# Problems on a Nanobody and a Bacterial Antitoxin Domain

The surface to be covered is mostly helical, with one loop crossing it. Greasy side chains (leucine, alanine, phenylalanine, isoleucine) sit at its middle, and acidic and basic residues are scattered around them. It belongs to an antitoxin Xre/MbcA/ParS-like toxin-binding domain-containing protein from bacteria, and the binder is a nanobody. Every structure and every verdict on binding here is computed; none has been measured.

Target sequence: MQINHICCSELQLEHELNMFFNNDKAQLDEWLDTPIPRLNGQCPRALLFIEEGRSELLTVLQEMRFGETA

Starting nanobody: QVQLVETGGGLVQAGGSLRLSCAASGNISSIKAMGWFRQAPGKQRELVAAISSTGSITYADSVKGRFTISRDNTKGSVYLQMNSLKPEDTAVYYCAALLGDDGRIARAYWGRGTQVTVSS

Structure prediction before any mutation:
């Protein structure tokens, strides 16, 4: 039984989102529903329907995290 | 859990219009967003339009100005008005819903799809 491979992207994304927003659920929900230019005006929540979107959003979060530390 | 049922597909001439409807049943109070995706034979499934429970709307560039998404939050229903249809809009259209509950961001549920065929 495989328990951790690419299919774990939902859990990884959830973890990264919670960490980035310091477990602030209200701030996370607000961000998820806010159109952003990096996503061509899409809301981050619109990327959650399919795996390709979830992977793209994870990349966006990693870019935001790296840019803050650089 | 939700179940999603699409209606309104069919055959239409280029330049015509169709209105798709999607009815959700089950745990509709947990729905955070609904949307429409489409998949033509041999192509990947693509977003057409999505609308969040707070009213934020996203459209694919290829349908902007021609398609309009709307939602009735009280019924768990979402609609897609498709105007100025083109043969390249031919696809199976799927309704989707994102449910969010305690500790989870979202889980996607999908309908069976409805065929839209646009003839030239």
């Amino acid at each position: 039984m495989q328990i951790n491979h690419i299919c774990c992207s939902e859990l990884q994304l959830e973890h990264e989102l919670n960490m980035f927003f310091n477990n602030d659920k209200a701030q996370l929900d607000e961000w998820l529903d806010t159109p952003i230019p990096r996503l061509n005006g899409q809301c981050p929540r619109a990327l959650l329907f399919i795996e390709e979107g979830r992977s793209e959003l994870l990349t966006v979060l990693q870019e935001m995290r790296f840019g803050e530390t650089a | 859990q939700v179940q999603l049922v699409e209606t309104g597909g069919g055959l239409v001439q280029a330049g015509g219009s169709l209105r798709l409807s999607c009815a959700a049943s089950g745990n509709i109070s947990s729905i955070k967003a609904m949307g429409w995706f489409r998949q033509a034979p041999g192509k990947q499934r693509e977003l057409v339009a999505a609308i969040s429970s707070t009213g934020s709307i996203t459209y694919a560039d290829s349908v902007k100005g021609r398609f309009t998404i709307s939602r009735d939050n009280t019924k768990g229903s979402v609609y897609l008005q498709m105007n100025s249809l083109k043969p390249e809009d031919t696809a199976v259209y799927y309704c989707a819903a994102l449910l969010g509950d305690d500790g989870r961001i979202a889980r996607a549920y999908w309908g069976r799809g409805t065929q839209v065929t646009v003839s030239s």

Residues are counted sequentially along each chain, not by an antibody numbering scheme. In the starting model, the binder's Leu98, Ala96, Ala108, Phe37 and Trp110 gather on target Phe49. Binder Arg104 forms a salt bridge with target Glu14, and the side chain of binder Ser56 hydrogen-bonds to the backbone of target Asp33. This is the first incumbent. A design replaces it only if its predicted binding is better.

## Design 1

Problem: The substitutions are serine 52 to tyrosine and threonine 54 to glutamate in CDR2, with leucine 98 to isoleucine and glycine 103 to aspartate in CDR3. Does this set leave predicted binding unchanged?

Solution: No, predicted binding goes down, and the incumbent stays. Ile98 keeps leucine's contacts with target Arg45, Leu48 and Phe49, and Tyr52 gains target Ala46. However, Ser56 loses its hydrogen bond to Asp33, and Thr58 loses Gln42. The set also brings two new acids to a surface that already holds Asp33 and Glu14, so repulsion may contribute. The four effects cannot be separated.

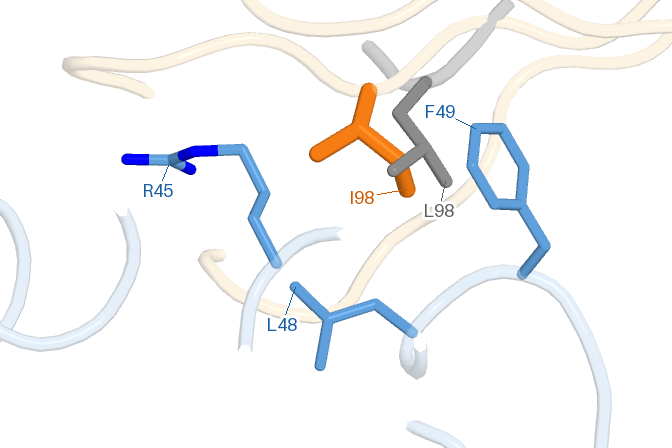
Leucine 98 to isoleucine, with the old side chain in gray, the new one in orange and target Arg45, Leu48 and Phe49 in blue. Only one of the repeated predictions is pictured each time, with dashes for its possible hydrogen bonds; a bond that most other predictions lack is treated as absent in the text.

## Design 2

Problem: Two CDR3 substitutions come together: alanine 97 to proline and arginine 104 to tyrosine. What is the expected affinity change for this variant?

Solution: A large decrease, so the incumbent stays. The model no longer places the variant reliably on the target. In the incumbent, Ala97 only brushes Phe49, while Arg104 pairs with Glu14 through a salt bridge and a backbone hydrogen bond. Tyrosine has no positive charge to offer that glutamate, which probably hurts, though proline 97 may share the blame.

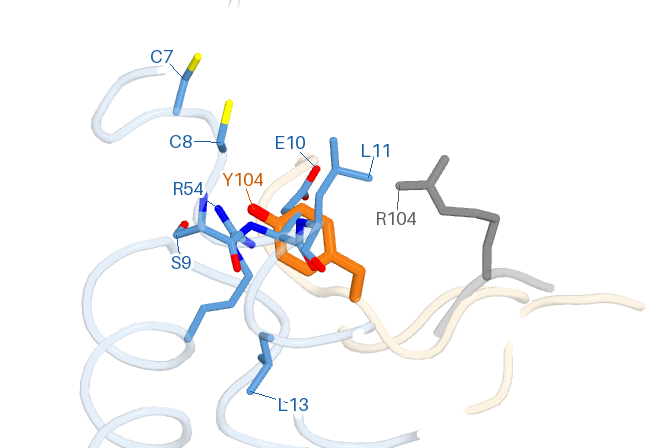
Arginine 104 to tyrosine, laid onto the earlier design's pose, with target residues including Glu10, Leu11, Leu13 and Arg54.

## Design 3

Problem: In CDR1, lysine 32 becomes methionine and methionine 34 becomes arginine. In CDR2, threonine 58 becomes isoleucine, and in CDR3, leucine 98 becomes tyrosine. Is this variant a weaker or stronger predicted partner for the target?

Solution: Much weaker, it appears, and the incumbent stays. No dependable interface is predicted. The replaced side chains had touched Arg45 (Lys32), Phe49 (Met34, lightly), Gln42 and Ala46 (Thr58), and the Arg45, Leu48 and Phe49 group (Leu98). Arginine 34 would bring a charge close to greasy Phe49, a plausible cost, but any of the four could be responsible.

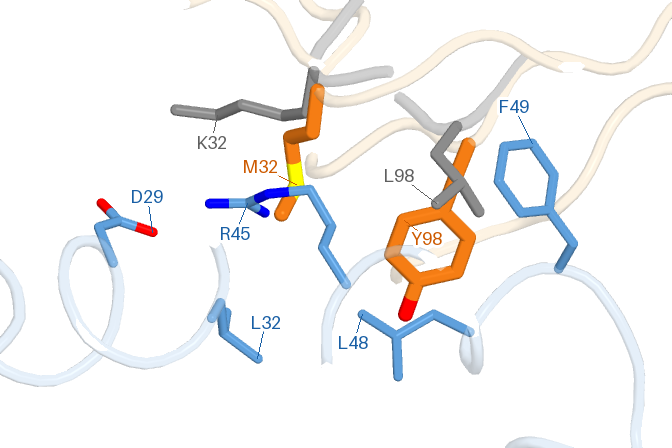
Leucine 98 to tyrosine and lysine 32 to methionine, laid onto the earlier design's pose, with target Asp29, Leu32, Arg45, Leu48 and Phe49.

## Design 4

Problem: One CDR1 substitution is made, lysine 32 to tyrosine. If it were the only difference from the incumbent, would predicted binding remain the same?

Solution: No, it would decrease, and the incumbent stays. Lys32 lies against target Arg45, whereas Tyr32 makes only glancing contact with it. Because nothing else is changed, the predicted loss belongs to this position. The weaker contact with Arg45 is the likely reason.

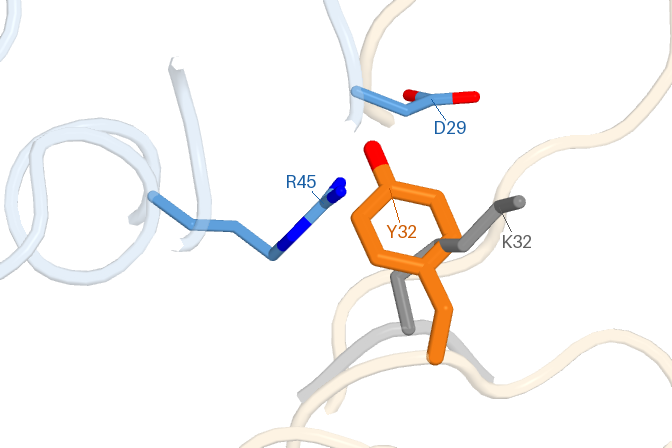
Lysine 32 to tyrosine, with target Asp29 and Arg45.

## Design 5

Problem: Two small CDR3 residues are enlarged, alanine 106 to tyrosine and alanine 108 to methionine. Does this leave predicted binding unchanged?

Solution: No, predicted binding goes down sharply, and the incumbent stays. Ala106 rests on target Leu48 and Ala108 on Phe49, but the variant has no reliable predicted placement. Both new side chains are far bulkier than a methyl group, so crowding is a reasonable inference. Which of them matters more is unknown.

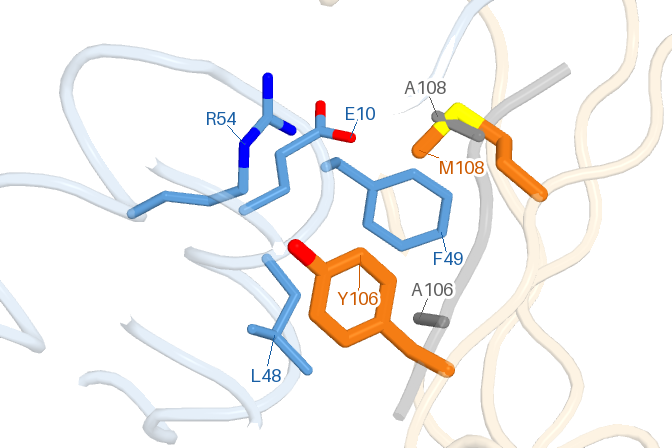
Alanine 106 to tyrosine and alanine 108 to methionine, with target Glu10, Leu48, Phe49 and Arg54.

## Design 6

Problem: Two CDR2 substitutions are made, threonine 54 to arginine and threonine 58 to serine. What is the expected affinity change for this variant?

Solution: An increase, so this design becomes the incumbent. Thr54 only grazed target Asp33, while Arg54 packs against it and forms a salt bridge. Ser58 keeps Gln42, gives up Ala46 and hydrogen-bonds to the backbone of Cys43. The backbone of binder Tyr59 also gains a hydrogen bond to Gln42. Opposite charges at Asp33 may help, but the pair cannot be split here.

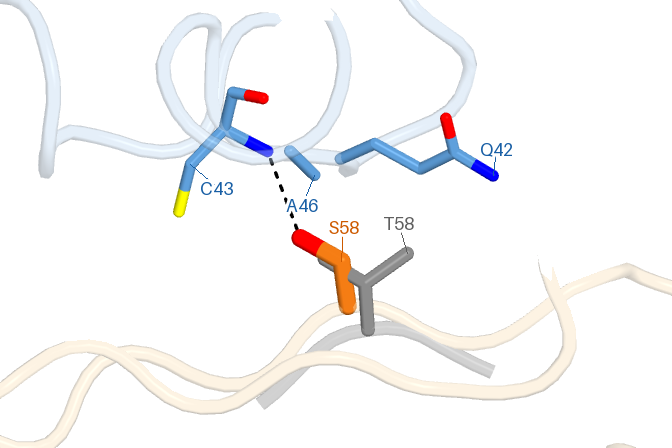
Threonine 58 to serine, with target Gln42, Cys43 and Ala46.

## Design 7

Problem: Serine 58 in CDR2 becomes leucine, and leucine 98 in CDR3 becomes methionine. Is this variant a weaker or stronger predicted partner?

Solution: Much weaker, it appears, and the incumbent stays. Met98 keeps Leu48 and Phe49, and Leu58 touches both Gln42 and Ala46. What disappears is hydrogen bonding: residue 58 to Cys43, Ser56 to Asp33 and Tyr59 to Gln42. Leucine's side chain cannot hydrogen-bond, which probably accounts for the first loss. The share due to methionine remains open.

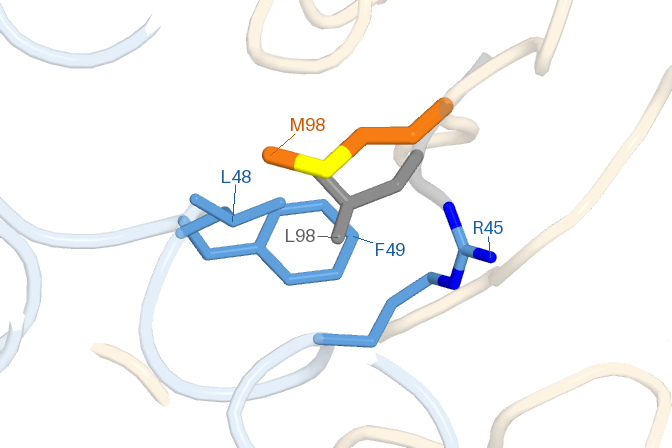
Leucine 98 to methionine, with target Arg45, Leu48 and Phe49.

## Design 8

Problem: Serine 58 in CDR2 becomes glycine. If this were the only difference from the incumbent, would predicted binding remain the same?

Solution: No, it would decrease, and the incumbent stays. Glycine has no side chain, so the hydrogen bond to the Cys43 backbone goes and only a light touch on Gln42 is left. Neighbouring Ser56 also loses its packing on Asp33. With a single substitution, the predicted cost can be assigned to losing the serine.

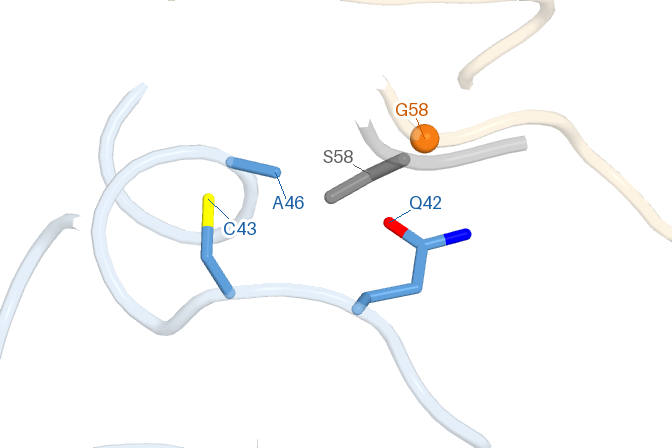
Serine 58 to glycine, with target Gln42, Cys43 and Ala46.

## Design 9

Problem: Serine 56 in CDR2 becomes threonine. Does this leave predicted binding unchanged?

Solution: Yes, roughly unchanged, so the incumbent stays. Thr56 still hydrogen-bonds to the backbone of Asp33 and packs on that residue, and it adds contacts with Pro35 and Cys43. Threonine keeps serine's hydroxyl, which probably explains why little is lost. The extra contacts bring no predicted gain.

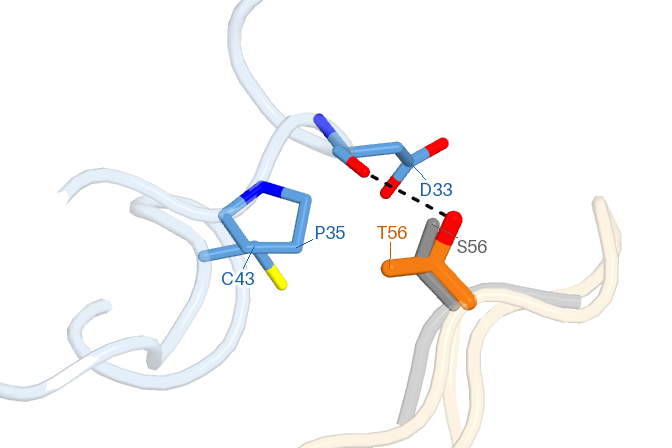
Serine 56 to threonine, with target Asp33, Pro35 and Cys43.

## Design 10

Problem: The substitutions are alanine 33 to leucine in CDR1, serine 58 to asparagine in CDR2, and alanine 96 to glycine and alanine 97 to arginine in CDR3. What is the expected affinity change?

Solution: A large decrease, and the incumbent stays. The predicted interface is lost. Ala33 had sat on Arg45 and Phe49, Ala96 on Phe49, and Ser58 on Gln42 and Cys43, while Ala97 barely met Phe49. Altering the size of three alanines around Phe49 may upset a close fit, but no single change can be blamed.

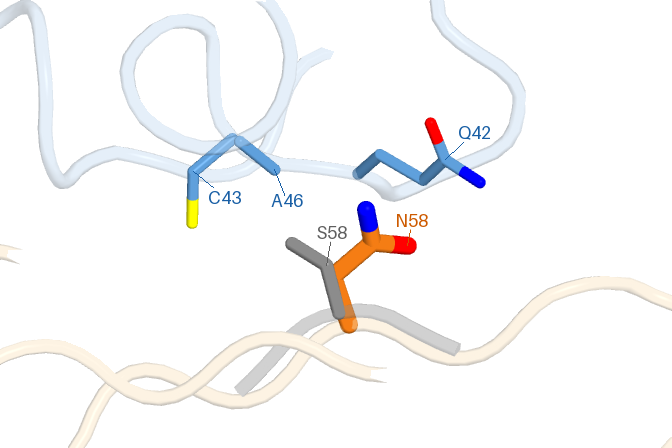
Serine 58 to asparagine, laid onto the earlier design's pose, with target Gln42, Cys43 and Ala46.

## Design 11

Problem: Lysine 32 becomes alanine and glycine 35 becomes serine in CDR1, serine 58 becomes leucine in CDR2, and leucine 98 becomes glycine in CDR3. Is this variant a weaker or stronger predicted partner?

Solution: Much weaker, it appears, and the incumbent stays. Again no trustworthy interface is predicted. Lys32 had covered Arg45, Ser58 had held Gln42 and Cys43, and Leu98 had covered Leu48 and Phe49; Gly35 only skimmed Phe49. Glycine 98 removes a whole greasy side chain from a greasy patch, a likely but unproven contributor.

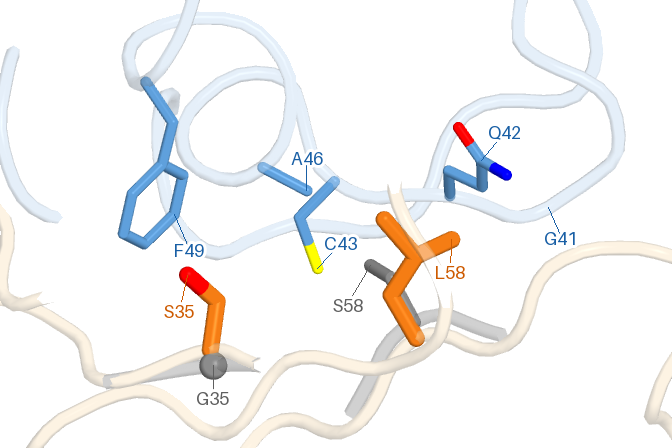
Serine 58 to leucine and glycine 35 to serine, laid onto the earlier design's pose, with target Gly41, Gln42, Cys43, Ala46 and Phe49.

## Design 12

Problem: Serine 58 in CDR2 becomes phenylalanine. If this were the only difference from the incumbent, would predicted binding remain the same?

Solution: No, it would decrease, and the incumbent stays. Phe58 still packs on Gln42 but gives up the hydrogen bond to the Cys43 backbone, as its side chain is purely hydrocarbon. Nearby, Ser56 loses packing on Asp33 and Tyr59 its backbone bond to Gln42. Added bulk does not compensate in the prediction.

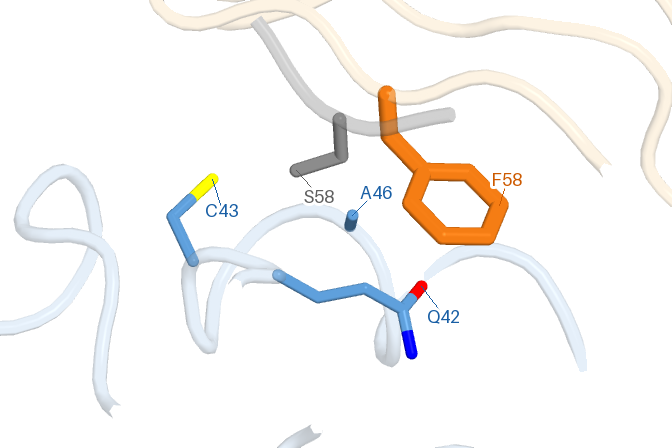
Serine 58 to phenylalanine, with target Gln42, Cys43 and Ala46.

## Design 13

Problem: Lysine 32 becomes tryptophan in CDR1, alanine 50 becomes valine in CDR2, and in CDR3 arginine 104 becomes isoleucine and isoleucine 105 becomes alanine. Does this leave predicted binding unchanged?

Solution: No, predicted binding goes down, and the incumbent stays. Trp32 keeps Arg45, and Val50 settles more firmly on Ala46 and Phe49. CDR3 fares worse: Ile104 hardly meets Glu14 and has no charge for a salt bridge, while Ala105 loses Leu17 and its backbone hydrogen bond to Glu14. Those losses probably outweigh the gains, though the set is not separable.

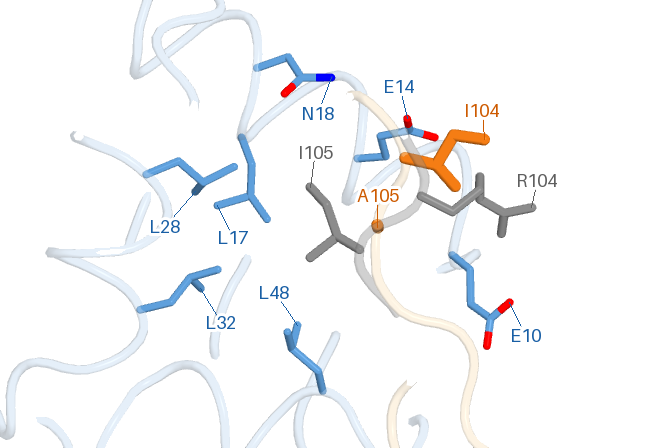
Arginine 104 to isoleucine and isoleucine 105 to alanine, with target residues including Glu10, Glu14, Leu17 and Leu48.

## Design 14

Problem: In CDR2, serine 56 becomes arginine and serine 58 phenylalanine. In CDR3, alanine 97 becomes lysine and arginine 104 tyrosine. What is the expected affinity change?

Solution: A large decrease, and the incumbent stays. Arg56 keeps the hydrogen bond to the Asp33 backbone, and Lys97 still just touches Phe49. Phe58 loses Cys43, as it did alone in Design 12. Tyr104 stays on Glu14 with a backbone hydrogen bond but, being uncharged, without the salt bridge. That loss may add to the cost of Phe58.

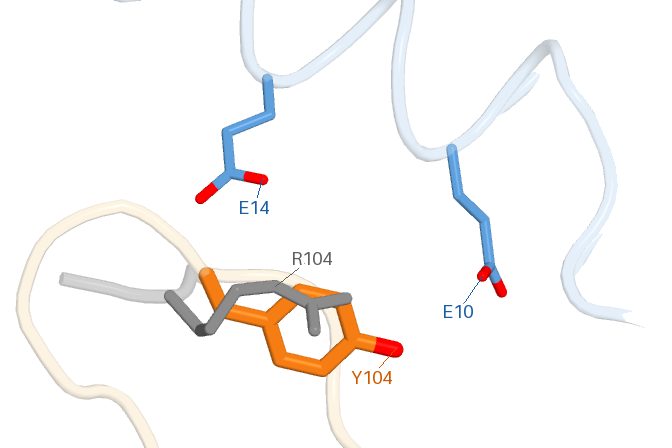
Arginine 104 to tyrosine, with target Glu10 and Glu14.

## Design 15

Problem: Arginine 54 in CDR2 becomes valine. Is this variant a weaker or stronger predicted partner?

Solution: Stronger, it appears, and it becomes the incumbent. Val54 still packs on Asp33 but surrenders the salt bridge, and binder Lys32 now lies near the like-charged target Lys25. Neither change accounts for a gain, so the contacts leave this result unexplained. It does show that the salt bridge at position 54 is dispensable in the prediction.

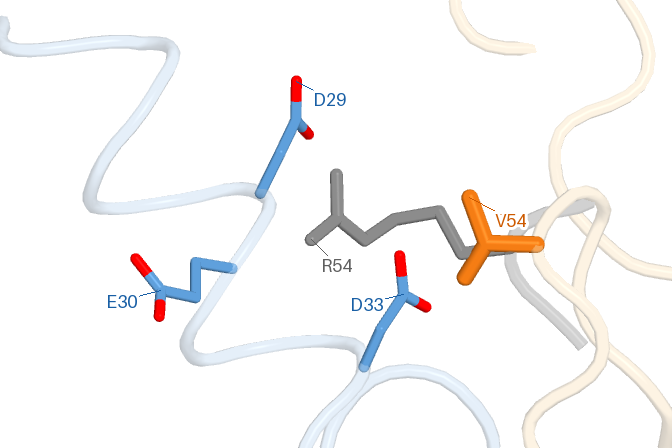
Arginine 54 to valine, with target Asp29, Glu30 and Asp33.

## Design 16

Problem: Serine 58 becomes tyrosine and tyrosine 59 glutamine in CDR2, while isoleucine 105 becomes phenylalanine and alanine 106 arginine in CDR3. If these were the only differences from the incumbent, would predicted binding remain the same?

Solution: No, it would decrease greatly, and the incumbent stays. The variant has no credible predicted placement. Ser58 and Tyr59 had bonded to Cys43 and Gln42, Ile105 had packed on Glu14 and Leu17, and Ala106 had touched Glu10 and bonded to Glu14 through its backbone. Three of the new side chains are larger, so crowding is plausible, but the cause cannot be isolated.

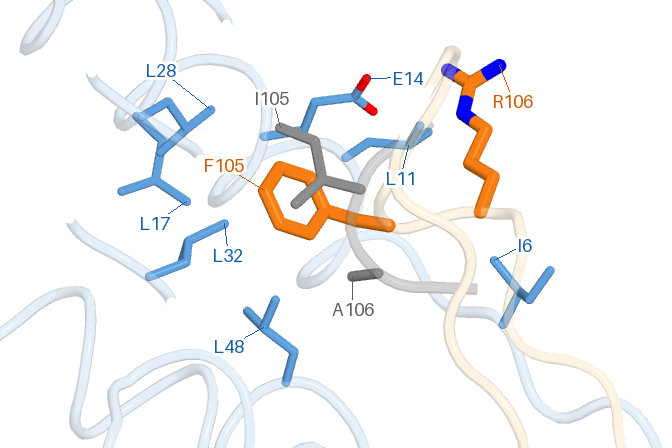
Isoleucine 105 to phenylalanine and alanine 106 to arginine, laid out with target residues including Leu11, Glu14, Leu17 and Leu48.

## Design 17

Problem: Serine 56 in CDR2 becomes isoleucine. Does this leave predicted binding unchanged?

Solution: No, predicted binding goes down, and the incumbent stays. Ile56 packs on Asp33, Pro35 and Cys43, the same three residues that Thr56 reached in Design 9. The difference is the hydrogen bond to the Asp33 backbone, which isoleucine's hydrocarbon side chain cannot make. Losing it is the likely reason for the drop.

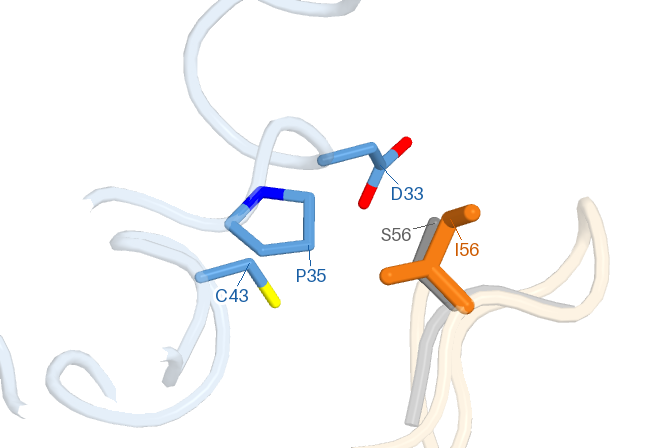
Serine 56 to isoleucine, with target Asp33, Pro35 and Cys43.

## Design 18

Problem: Serine 52 in CDR2 becomes threonine; in CDR3, aspartate 101 becomes serine, alanine 106 glycine and arginine 107 lysine. What is the expected affinity change?

Solution: An increase, and this design becomes the incumbent. Thr52 packs on Asp33 and Arg45, which Ser52 only grazed. Gly106 gives up Glu10 and the backbone bond to Glu14, Lys107 loses a faint touch on Glu10, and residue 101 meets nothing before or after. Elsewhere, the backbone of Gly103 bonds to Asp29. Threonine's extra methyl may help, but the credit stays shared.

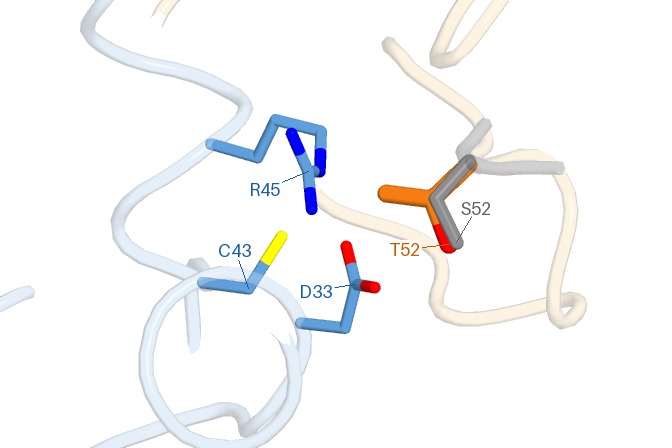
Serine 52 to threonine, with target Asp33, Cys43 and Arg45.

## The final design

The last incumbent is the best overall. It differs from the start by threonine 52, valine 54, serine 58, serine 101, glycine 106 and lysine 107, and its predicted binding is far better.

Final nanobody: QVQLVETGGGLVQAGGSLRLSCAASGNISSIKAMGWFRQAPGKQRELVAAITSVGSISYADSVKGRFTISRDNTKGSVYLQMNSLKPEDTAVYYCAALLGSDGRIGKAYWGRGTQVTVSS

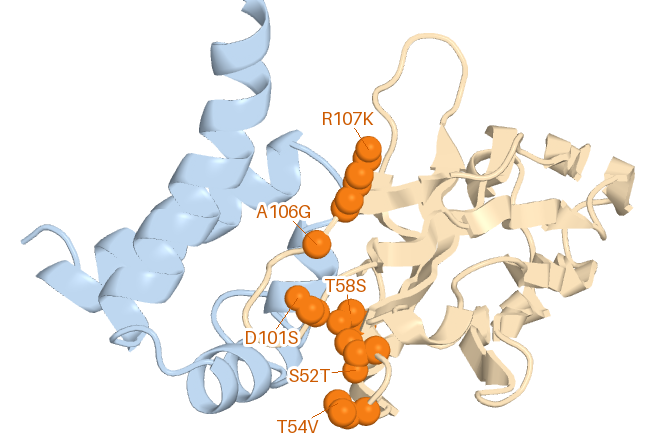
The whole final complex, with the target in pale blue, the binder in pale orange and the side chains that differ from the start as orange spheres.

## What this target wants from a binder

The predictions favor a small hydroxyl side chain at binder positions 56 and 58, facing the backbones of target Asp33 and Cys43. This is the best-supported lesson: isoleucine 56, glycine 58 and phenylalanine 58 each lower predicted binding alone, while threonine 56 is tolerated. At position 54, valine is preferred to arginine, for reasons the contacts do not reveal. At position 32, lysine against Arg45 is preferred to tyrosine.

Other lessons rest on grouped substitutions and deserve more doubt. Leucine 98 on Leu48 and Phe49, arginine 104 opposite Glu14, and isoleucine 105 beside it look worth keeping, since every set that alters them is predicted to do worse. Small residues look safest at 33, 96, 106 and 108, and threonine suits 52. What the predictions advise against is bulk in the tight parts of CDR3, greasy side chains where 56 and 58 hydrogen-bond, and the loss of positive charge at 104.